Designing a minibinder against UPF0102 protein ENW51_03355

The target is UPF0102 protein ENW51_03355 from Candidatus Aminicenantes bacterium.

Target sequence: MENHLPKKTESILTSSHSRQELGQRGEDIACHYLEQKGYKIIARRFRYHRAEIDIIARKGSVLVFIEVKTRRHDEFGYPEESVRKAKKDKLREAALGFLSEKRERSSEYRFDILSILLKSEREYEIAHFEDVF

Starting binder sequence: EEEEEMKEIEKRMEKLAKEMGEEKFKKAYKKAYKLMKKAIFISVTEKPSEEGEEEEEEEEGEVEVEPTAATLQTFLYLLQVLLLALQ

A model of the two together, with the target as the first chain:
């Protein structure tokens, strides 16, 4: 209960919170979750031409390309820009770019989505959808 | 309240179904449902930083498609991804 200071103090749930700050919090949560599940984080916000993958991680012999979607509890649905970012063709393009630029050896590839719902500064829910595409 | 939230989410799903057409919506719905069944769900409550204690109050496992605002919101997101991002 922090009724005497909004700090950025403001709750991450305030409407004045920037979209960029919300996304960064979600990515931090996502990476922590992935590491706890035995993934090794290889790259964050990997960009190739006009495409971007939020997280690239490895679990065993599988290279996993991960889109992170973060929302506040008071949002119903997602802005169109956020949904378009998850477009399959863009994710595939960035993944191919990563494989060509990095010498990552992998026998299998998959695309996952991590949906993160921020309920408060200290409460959140994660939904991890494996092999979506 | 949660119940009003769930009703609003359901209305948005109905609107999405009308906009995309029955066949497309049905196909996306079935895929989203399969993804929800196989998804890993975790709820986390962190303790204040000065405690330094790790918090692991969570449930993992199969989703039985529970009717909560959170699960419906996630389901709506999947539908949007499948219907809007894949066209």
């Amino acid at each position: 209960m922090e009724n005497h200071l909004p700090k950025k103090t403001e709750s991450i749930l305030t409407s004045s919170h920037s979209r960029q700050e919300l996304g960064q919090r979600g990515e931090d949560i996502a990476c922590h979750y992935l590491e706890q599940k035995g993934y090794k984080i290889i790259a964050r916000r990997f960009r190739y031409h006009r495409a971007e993958i939020d997280i690239i991680a490895r679990k065993g012999s599988v290279l996993v390309f991960i889109e992170v979607k973060t929302r506040r509890h008071d949002e119903f649905g997602y802005p169109e820009e956020s949904v378009r970012k998850a477009k399959k063709d863009k994710l595939r393009e960035a993944a191919l770019g990563f494989l060509s630029e990095k010498r990552e050896r992998s026998s299998e590839y998959r695309f996952d989505i991590l949906s993160i719902l921020l309920k408060s500064e200290r409460e959140y829910e994660i939904a991890h959808f494996e092999d979506v595409f | 309240e949660e119940e009003e939230e769930m009703k609003e989410i359901e209305k948005r799903m109905e609107k999405l179904a009308k906009e995309m057409g029955e066949e497309k919506f049905k196909k996306a719905y079935k895929k989203a449902y399969k993804l929800m069944k196989k998804a890993i769900f975790i709820s986390v409550t962190e303790k204040p930083s000065e405690e330094g204690e790790e918090e692991e109050e969570e449930e993992e496992g199969e989703v039985e498609v529970e009717p909560t605002a959170a699960t419906l919101q996630t389901f709506l997101y999947l539908l949007q991804v499948l219907l809007l991002a894949l066209q």

All the structures and outcomes here are computed predictions, and none has been measured in an experiment.

1. What does p.Glu60Met do in the binder's second strand? Result: the mutant ranks about the same as the starting design, which stays in place. Glu60 forms a salt bridge with target Lys37, while the uncharged methionine finds no lasting partner. Binder Gln73 also loses its hydrogen bond to the backbone of target Glu75. Neither interaction appears essential.

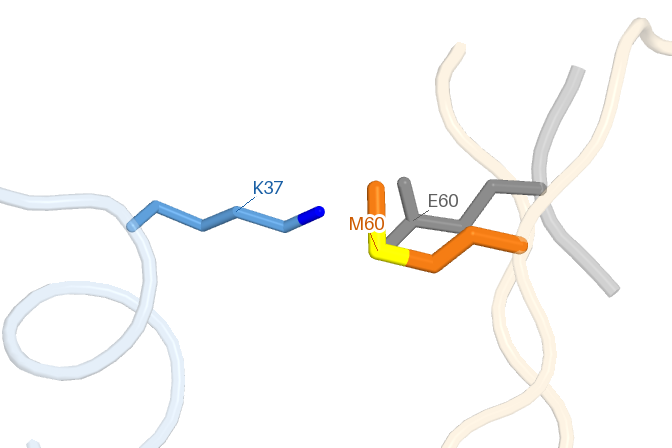
The p.Glu60Met swap near target Lys37, with the old side chain in gray, the new one in orange and the target in blue. Here and below, any dashes link polar atoms that lie close in one sampled model; the discussion ignores those that don't recur across predictions.

2. How does the binder fare with p.Val44Ile in its first strand, p.Glu46Arg in the following loop and p.Glu60Lys? Result: the ranking is essentially unchanged, and the swaps are dropped. Ile44 keeps valine's backbone hydrogen bond and packing with target Tyr124. Arg46 still holds target Arg122, but puts a like charge beside target Arg25 where there was a salt bridge. Lys60 gives up the bridge to target Lys37, which binder Glu59 takes over, perhaps cushioning the charge reversal.

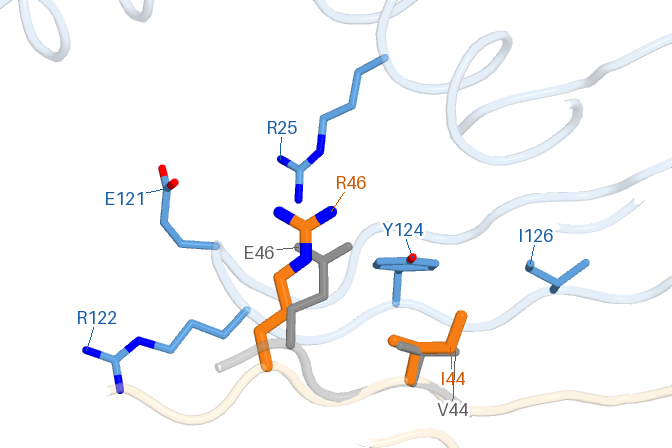
The p.Glu46Arg and p.Val44Ile swaps with target Arg25, Arg122 and Tyr124.

3. What happens with p.Ala85Lys in the binder's third helix? Result: it ranks level with the start and is not kept. Alanine's contact with target Val83 gives way to a salt bridge with target Glu67 and packing against target Phe133. The longer side chain reaches new partners, though the cost of drawing charges out of water may cancel the benefit.

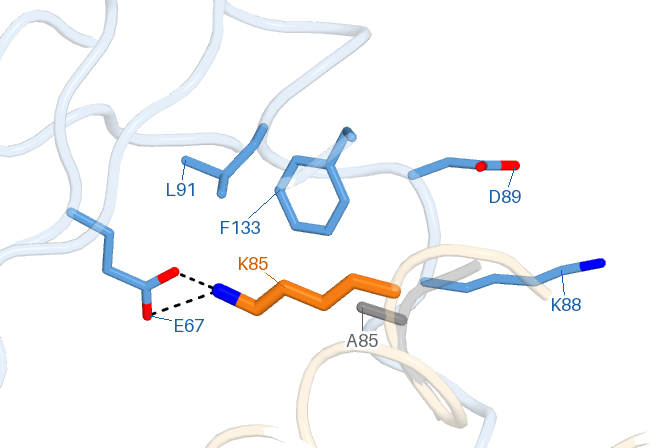
The p.Ala85Lys swap near target Glu67 and Phe133, with the old binder laid onto the new pose.

4. What comes of pairing p.Ser43His in the first strand with p.Glu46Pro? Result: this mutant ranks better and becomes the best design so far. Ser43 only grazes the target, whereas His43 hydrogen-bonds to target Glu123 and rests against Glu125. Pro46 lies against target Arg122 and Glu123, giving up the salt bridge to Arg25 and the backbone hydrogen bond to Arg122. Histidine's reach or proline's stiffening of the loop could be responsible, but their effects cannot be separated.

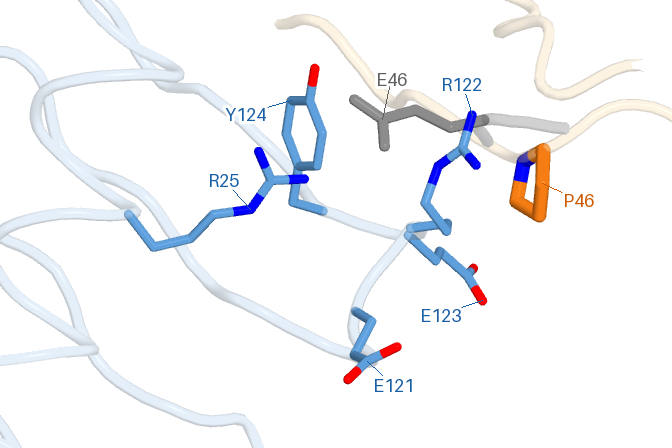
The p.Glu46Pro swap with target Arg25, Arg122 and Glu123.

5. How does p.Ala39Met, in the loop before the first strand, affect the design? Result: it ranks far worse, so alanine stays. Both side chains touch target Phe129, while nearby binder Phe41 moves from target Ala127 to Glu125. These contacts do not fully explain so large a drop, but methionine may crowd a tight spot and displace the strand.

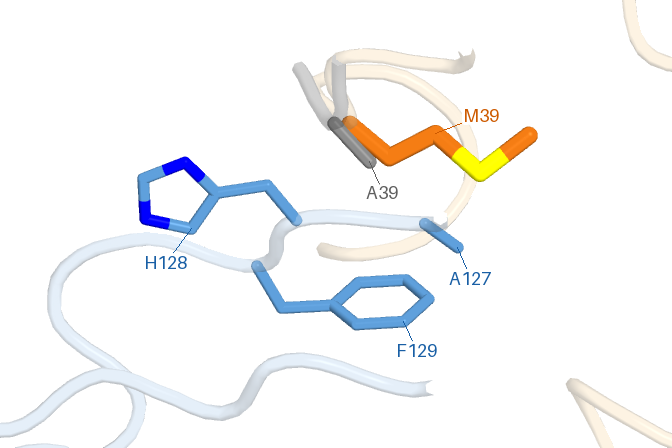
The p.Ala39Met swap beside target Ala127, His128 and Phe129.

6. What about p.Glu54Met, in the loop between the binder's strands? Result: there is no real change in rank, and glutamate remains. A salt bridge with target Arg122 becomes a packing contact with the same residue, and binder Tyr77 loses touch with target Tyr78. Arginine offers both a charged tip and a hydrocarbon stem, which may be why either partner serves.

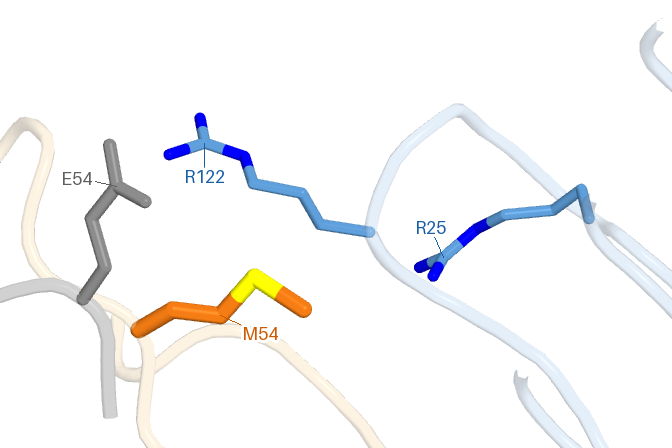
The p.Glu54Met swap with target Arg25 and Arg122.

7. What is the effect of p.Ile40Thr in the first strand? Result: the design ranks better, and Thr40 is carried forward. Either residue makes a backbone hydrogen bond with target His128, so the local contacts leave the gain unexplained. Farther away, binder Gln73 gains a hydrogen bond to the backbone of target Gly77. Threonine keeps the branched shape that favors strands, and its polarity may suit this edge of the interface.

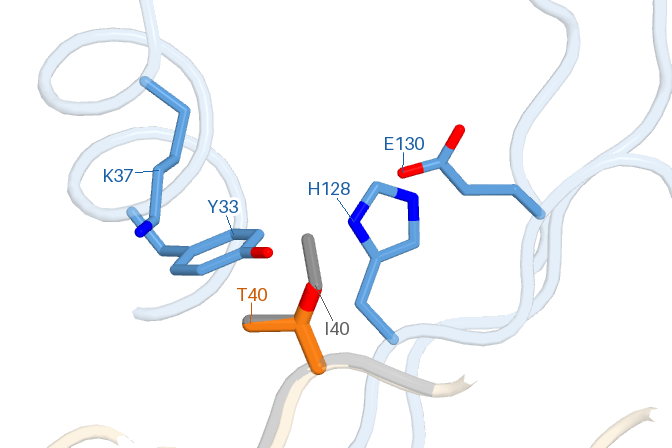
The p.Ile40Thr swap near target Tyr33, Lys37, His128 and Glu130.

8. Farther along that strand, what does p.Ile42Val change? Result: it ranks about even with the best design so far and is set aside. Valine preserves the packing against target Tyr33 and the backbone hydrogen bond with target Ile126, so isoleucine's extra carbon seems dispensable. Elsewhere, binder Arg12 leaves target Phe76 and binder Gln73 loses a hydrogen bond to target Arg71, at no evident cost.

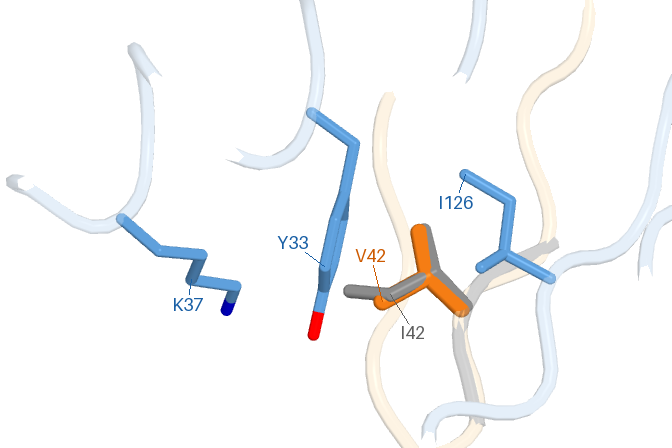
The p.Ile42Val swap with target Tyr33, Lys37 and Ile126.

9. What if p.Ile42Val comes with p.Gln73Leu and p.Tyr77Thr in the third helix? Result: the combination ranks better, and all three swaps are kept. Val42 holds the same contacts as isoleucine. Leu73 trades glutamine's hydrogen bonds for broader packing against target Arg71, His73, Phe76 and Leu117. Thr77 still touches target Lys69 and now hydrogen-bonds to Arg71, but lacks tyrosine's reach to target Tyr78, Val83 and Ile113. Binder Val81 settles against target Lys69 and Ile113, and binder Gln80 also bonds to target Arg71. Since Val42 alone makes little difference, the gain probably comes from one or both helix swaps, which may let the helix fit more closely.

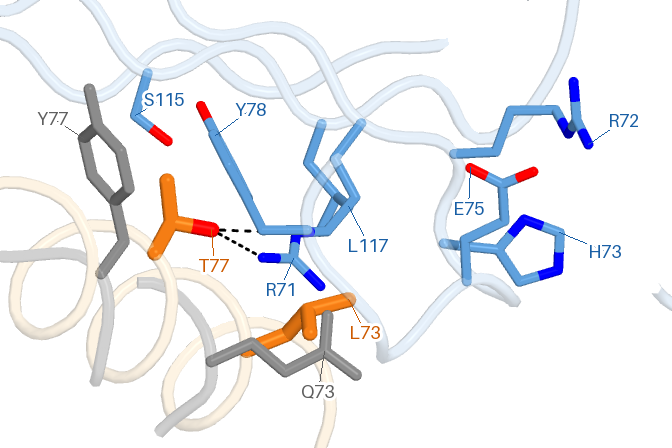
The p.Gln73Leu and p.Tyr77Thr swaps among target Arg71, His73, Tyr78 and Leu117.

10. How do p.Glu8Gln, p.Arg12Val and p.Leu16Tyr play out in the first helix? Result: together they rank worse and are discarded. Gln8 stays against target Phe76, but Val12 scarcely reaches the ring that arginine lay against. Tyr16 adds a contact with target Tyr78 where leucine had no stable partner. Poorer coverage of target Phe76 is one possible cause, although no single swap can be blamed.

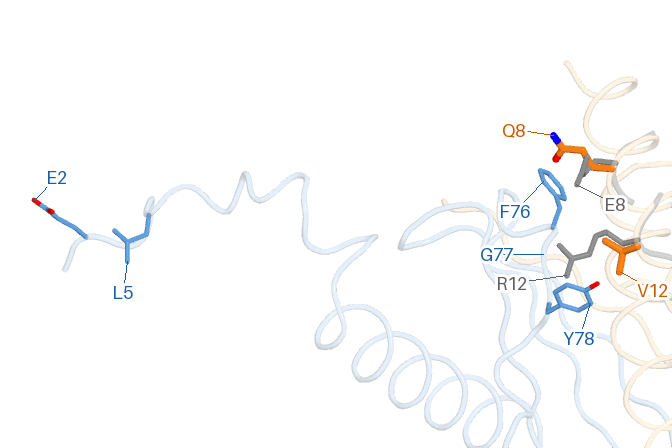
The p.Arg12Val and p.Glu8Gln swaps near target Phe76, Gly77 and Tyr78.

11. Where does p.Gln80Lys in the third helix leave the design? Result: far worse in rank, so Gln80 is retained. Glutamine hydrogen-bonds to target Arg71 and lies against target Tyr78, while lysine bonds to the backbone of target Phe76 instead. Binder Thr77 also loses its bond to target Arg71, and binder Leu73 parts from target His73. Lysine is positive and its side chain cannot accept a hydrogen bond from arginine, so it plausibly disrupts this whole network.

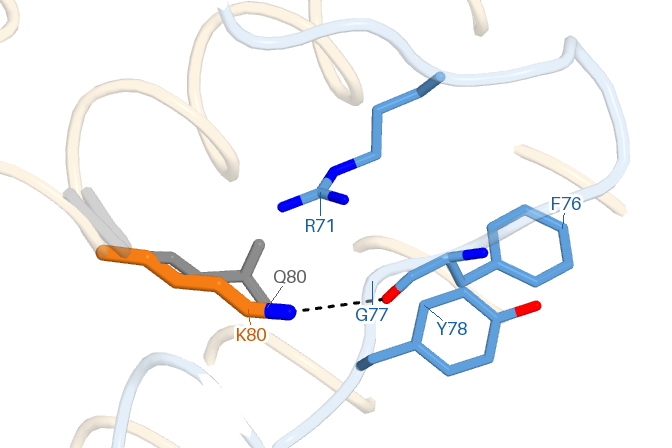
The p.Gln80Lys swap with target Arg71, Phe76 and Tyr78.

12. What follows from p.Glu5Lys in the first helix, p.Leu35Glu in the second and p.Pro46Val in the loop? Result: the ranking holds steady, and none is adopted. Lys5 keeps the contact with target Phe76 and adds a hydrogen bond to target His73. Glu35 touches target Val132 as leucine does. Val46 regains the backbone hydrogen bond with target Arg122 but no longer packs against Glu123. These positions seem tolerant, unless opposing effects cancel.

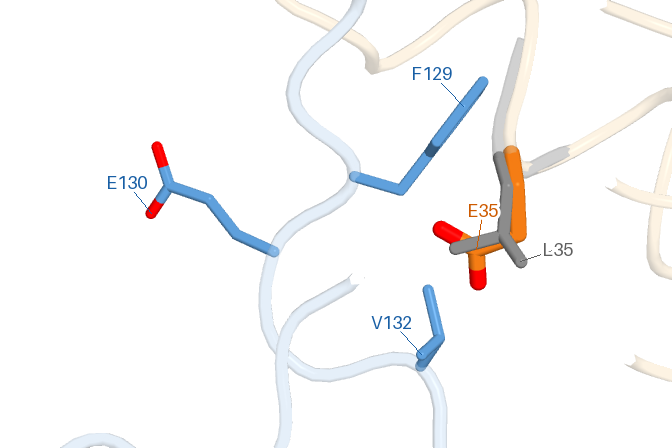
The p.Leu35Glu swap beside target Phe129, Glu130 and Val132.

13. How does p.Arg12Ser in the first helix compare? Result: it ranks much like the best design so far, which keeps its arginine. Packing against target Phe76 becomes a hydrogen bond to that residue's backbone, and binder Lys15 and Leu16 now meet target Tyr78. A long side chain is apparently optional here. Serine's hydrogen bond may provide compensation that the valine in mutant 10 lacks.

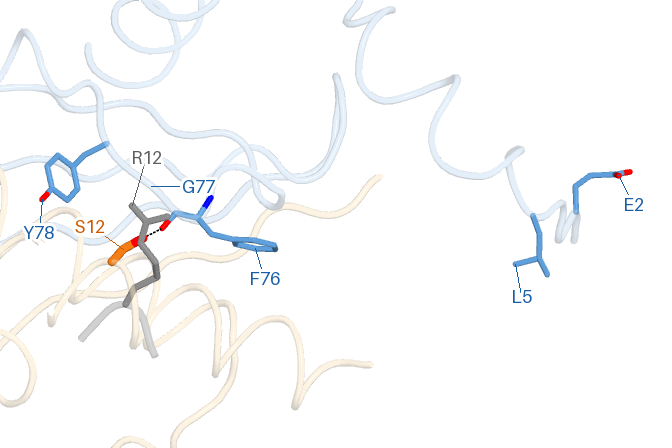
The p.Arg12Ser swap near target Phe76, Gly77 and Tyr78.

14. What does p.Thr77Asp do in the third helix? Result: the mutant ranks far worse, and threonine stays. Thr77 touches target Lys69 and hydrogen-bonds to target Arg71. Aspartate might seem a natural partner for those positive residues, yet it engages neither and lies against target Tyr78. Binder Gln80 loses its bond to target Arg71, and binder Leu73 slips off target His73 and Leu117. A partly buried, unpaired charge may be unsettling the helix.

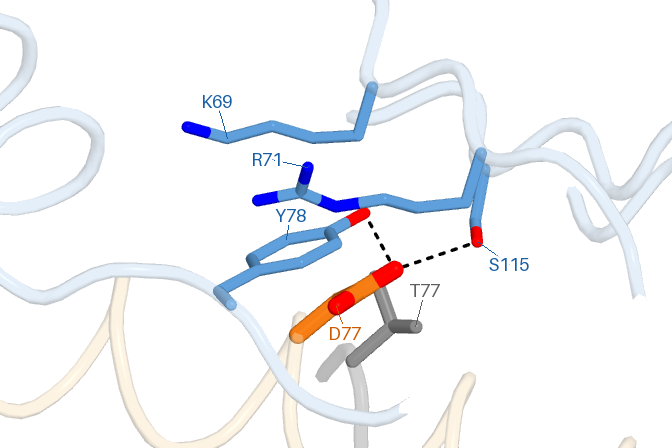
The p.Thr77Asp swap among target Lys69, Arg71, Tyr78 and Ser115.

15. What happens when p.Pro46Tyr accompanies p.Gln80Met? Result: the pair ranks worse and is left behind. Tyr46 makes a backbone hydrogen bond with target Arg122 and packs against it and Tyr124. Met80 touches target Tyr78 and Glu80 but loses the hydrogen bond to target Arg71, from which binder Leu73 also withdraws. Position 46 accepts several residues in earlier mutants, so losing Gln80 is the likelier cause, though it is not isolated here.

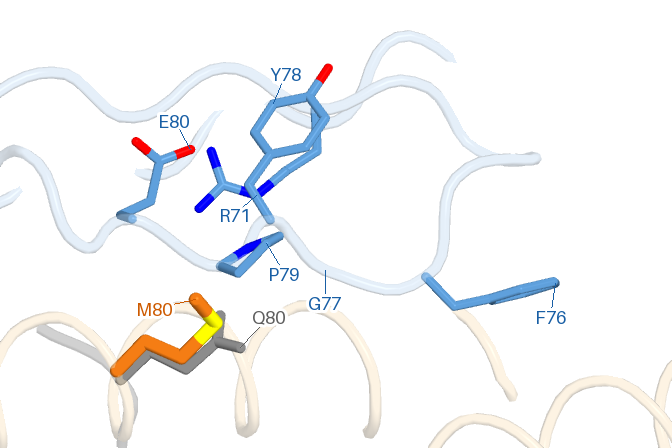
The p.Gln80Met swap with target Arg71, Tyr78 and Glu80.

16. How do p.Ala70Gly and p.Leu78Ser in the third helix fare with p.Gln87Met at the binder's end? Result: this design ranks worse and is not kept. Gly70 loses alanine's faint contact with target Leu117 and Glu125. Ser78 still meets target Phe129, though with less nonpolar surface to offer, and Met87 leaves target Lys87 to brush Arg84. The pose shifts, separating binder Val42 from target Tyr33 and binder Leu73 from target Arg71. A less stable helix or thinner packing could be responsible.

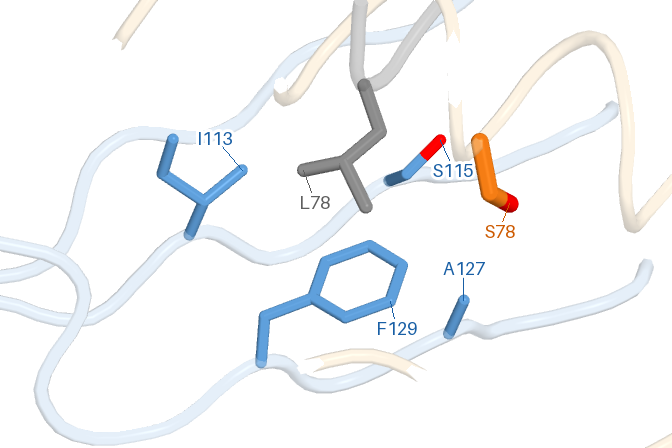
The p.Leu78Ser swap near target Ile113, Ser115, Ala127 and Phe129.

The best design overall is mutant 9, which ranks far better than the start and has a confidently predicted interface. It carries p.Ile40Thr, p.Ile42Val, p.Ser43His, p.Glu46Pro, p.Gln73Leu and p.Tyr77Thr.

Final binder sequence: EEEEEMKEIEKRMEKLAKEMGEEKFKKAYKKAYKLMKKATFVHVTPKPSEEGEEEEEEEEGEVEVEPTAATLLTFLTLLQVLLLALQ

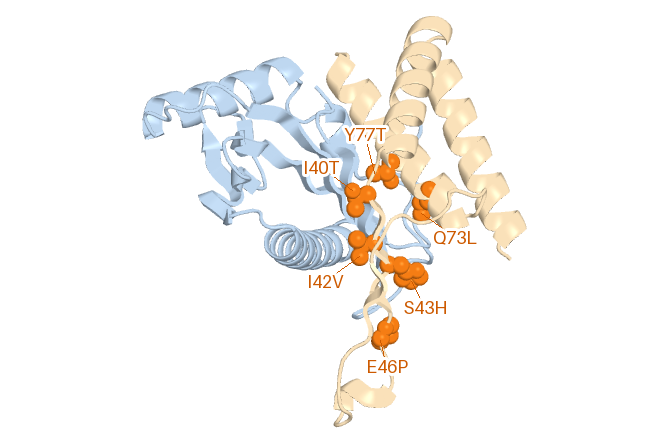
The whole final complex, with the target in pale blue, the binder in pale orange and the side chains that differ from the start as orange spheres.

The predictions favor a binder whose first strand pairs, through the backbones of residues 40, 42 and 44, with target His128, Ile126 and Tyr124. Branched side chains suit these positions, with threonine preferred to isoleucine at 40, and His43 and Pro46 are favored as a pair. Around the strand, binder Met36, Leu78 and a small Ala39 cover target Phe129, while the first helix lies against target Phe76.

On the third helix, the favored combination is a nonpolar Leu73 with neutral hydrogen-bonding residues, Thr77 and Gln80, gathered around target Arg71. The clearest things to avoid are methionine's bulk at 39, aspartate at 77 and lysine at 80. Methionine at 80 and trimming positions 70 and 78 also look unfavorable, though only tested in combinations. Salt bridges from binder positions 54, 60 and 85 appear to add little to predicted binding.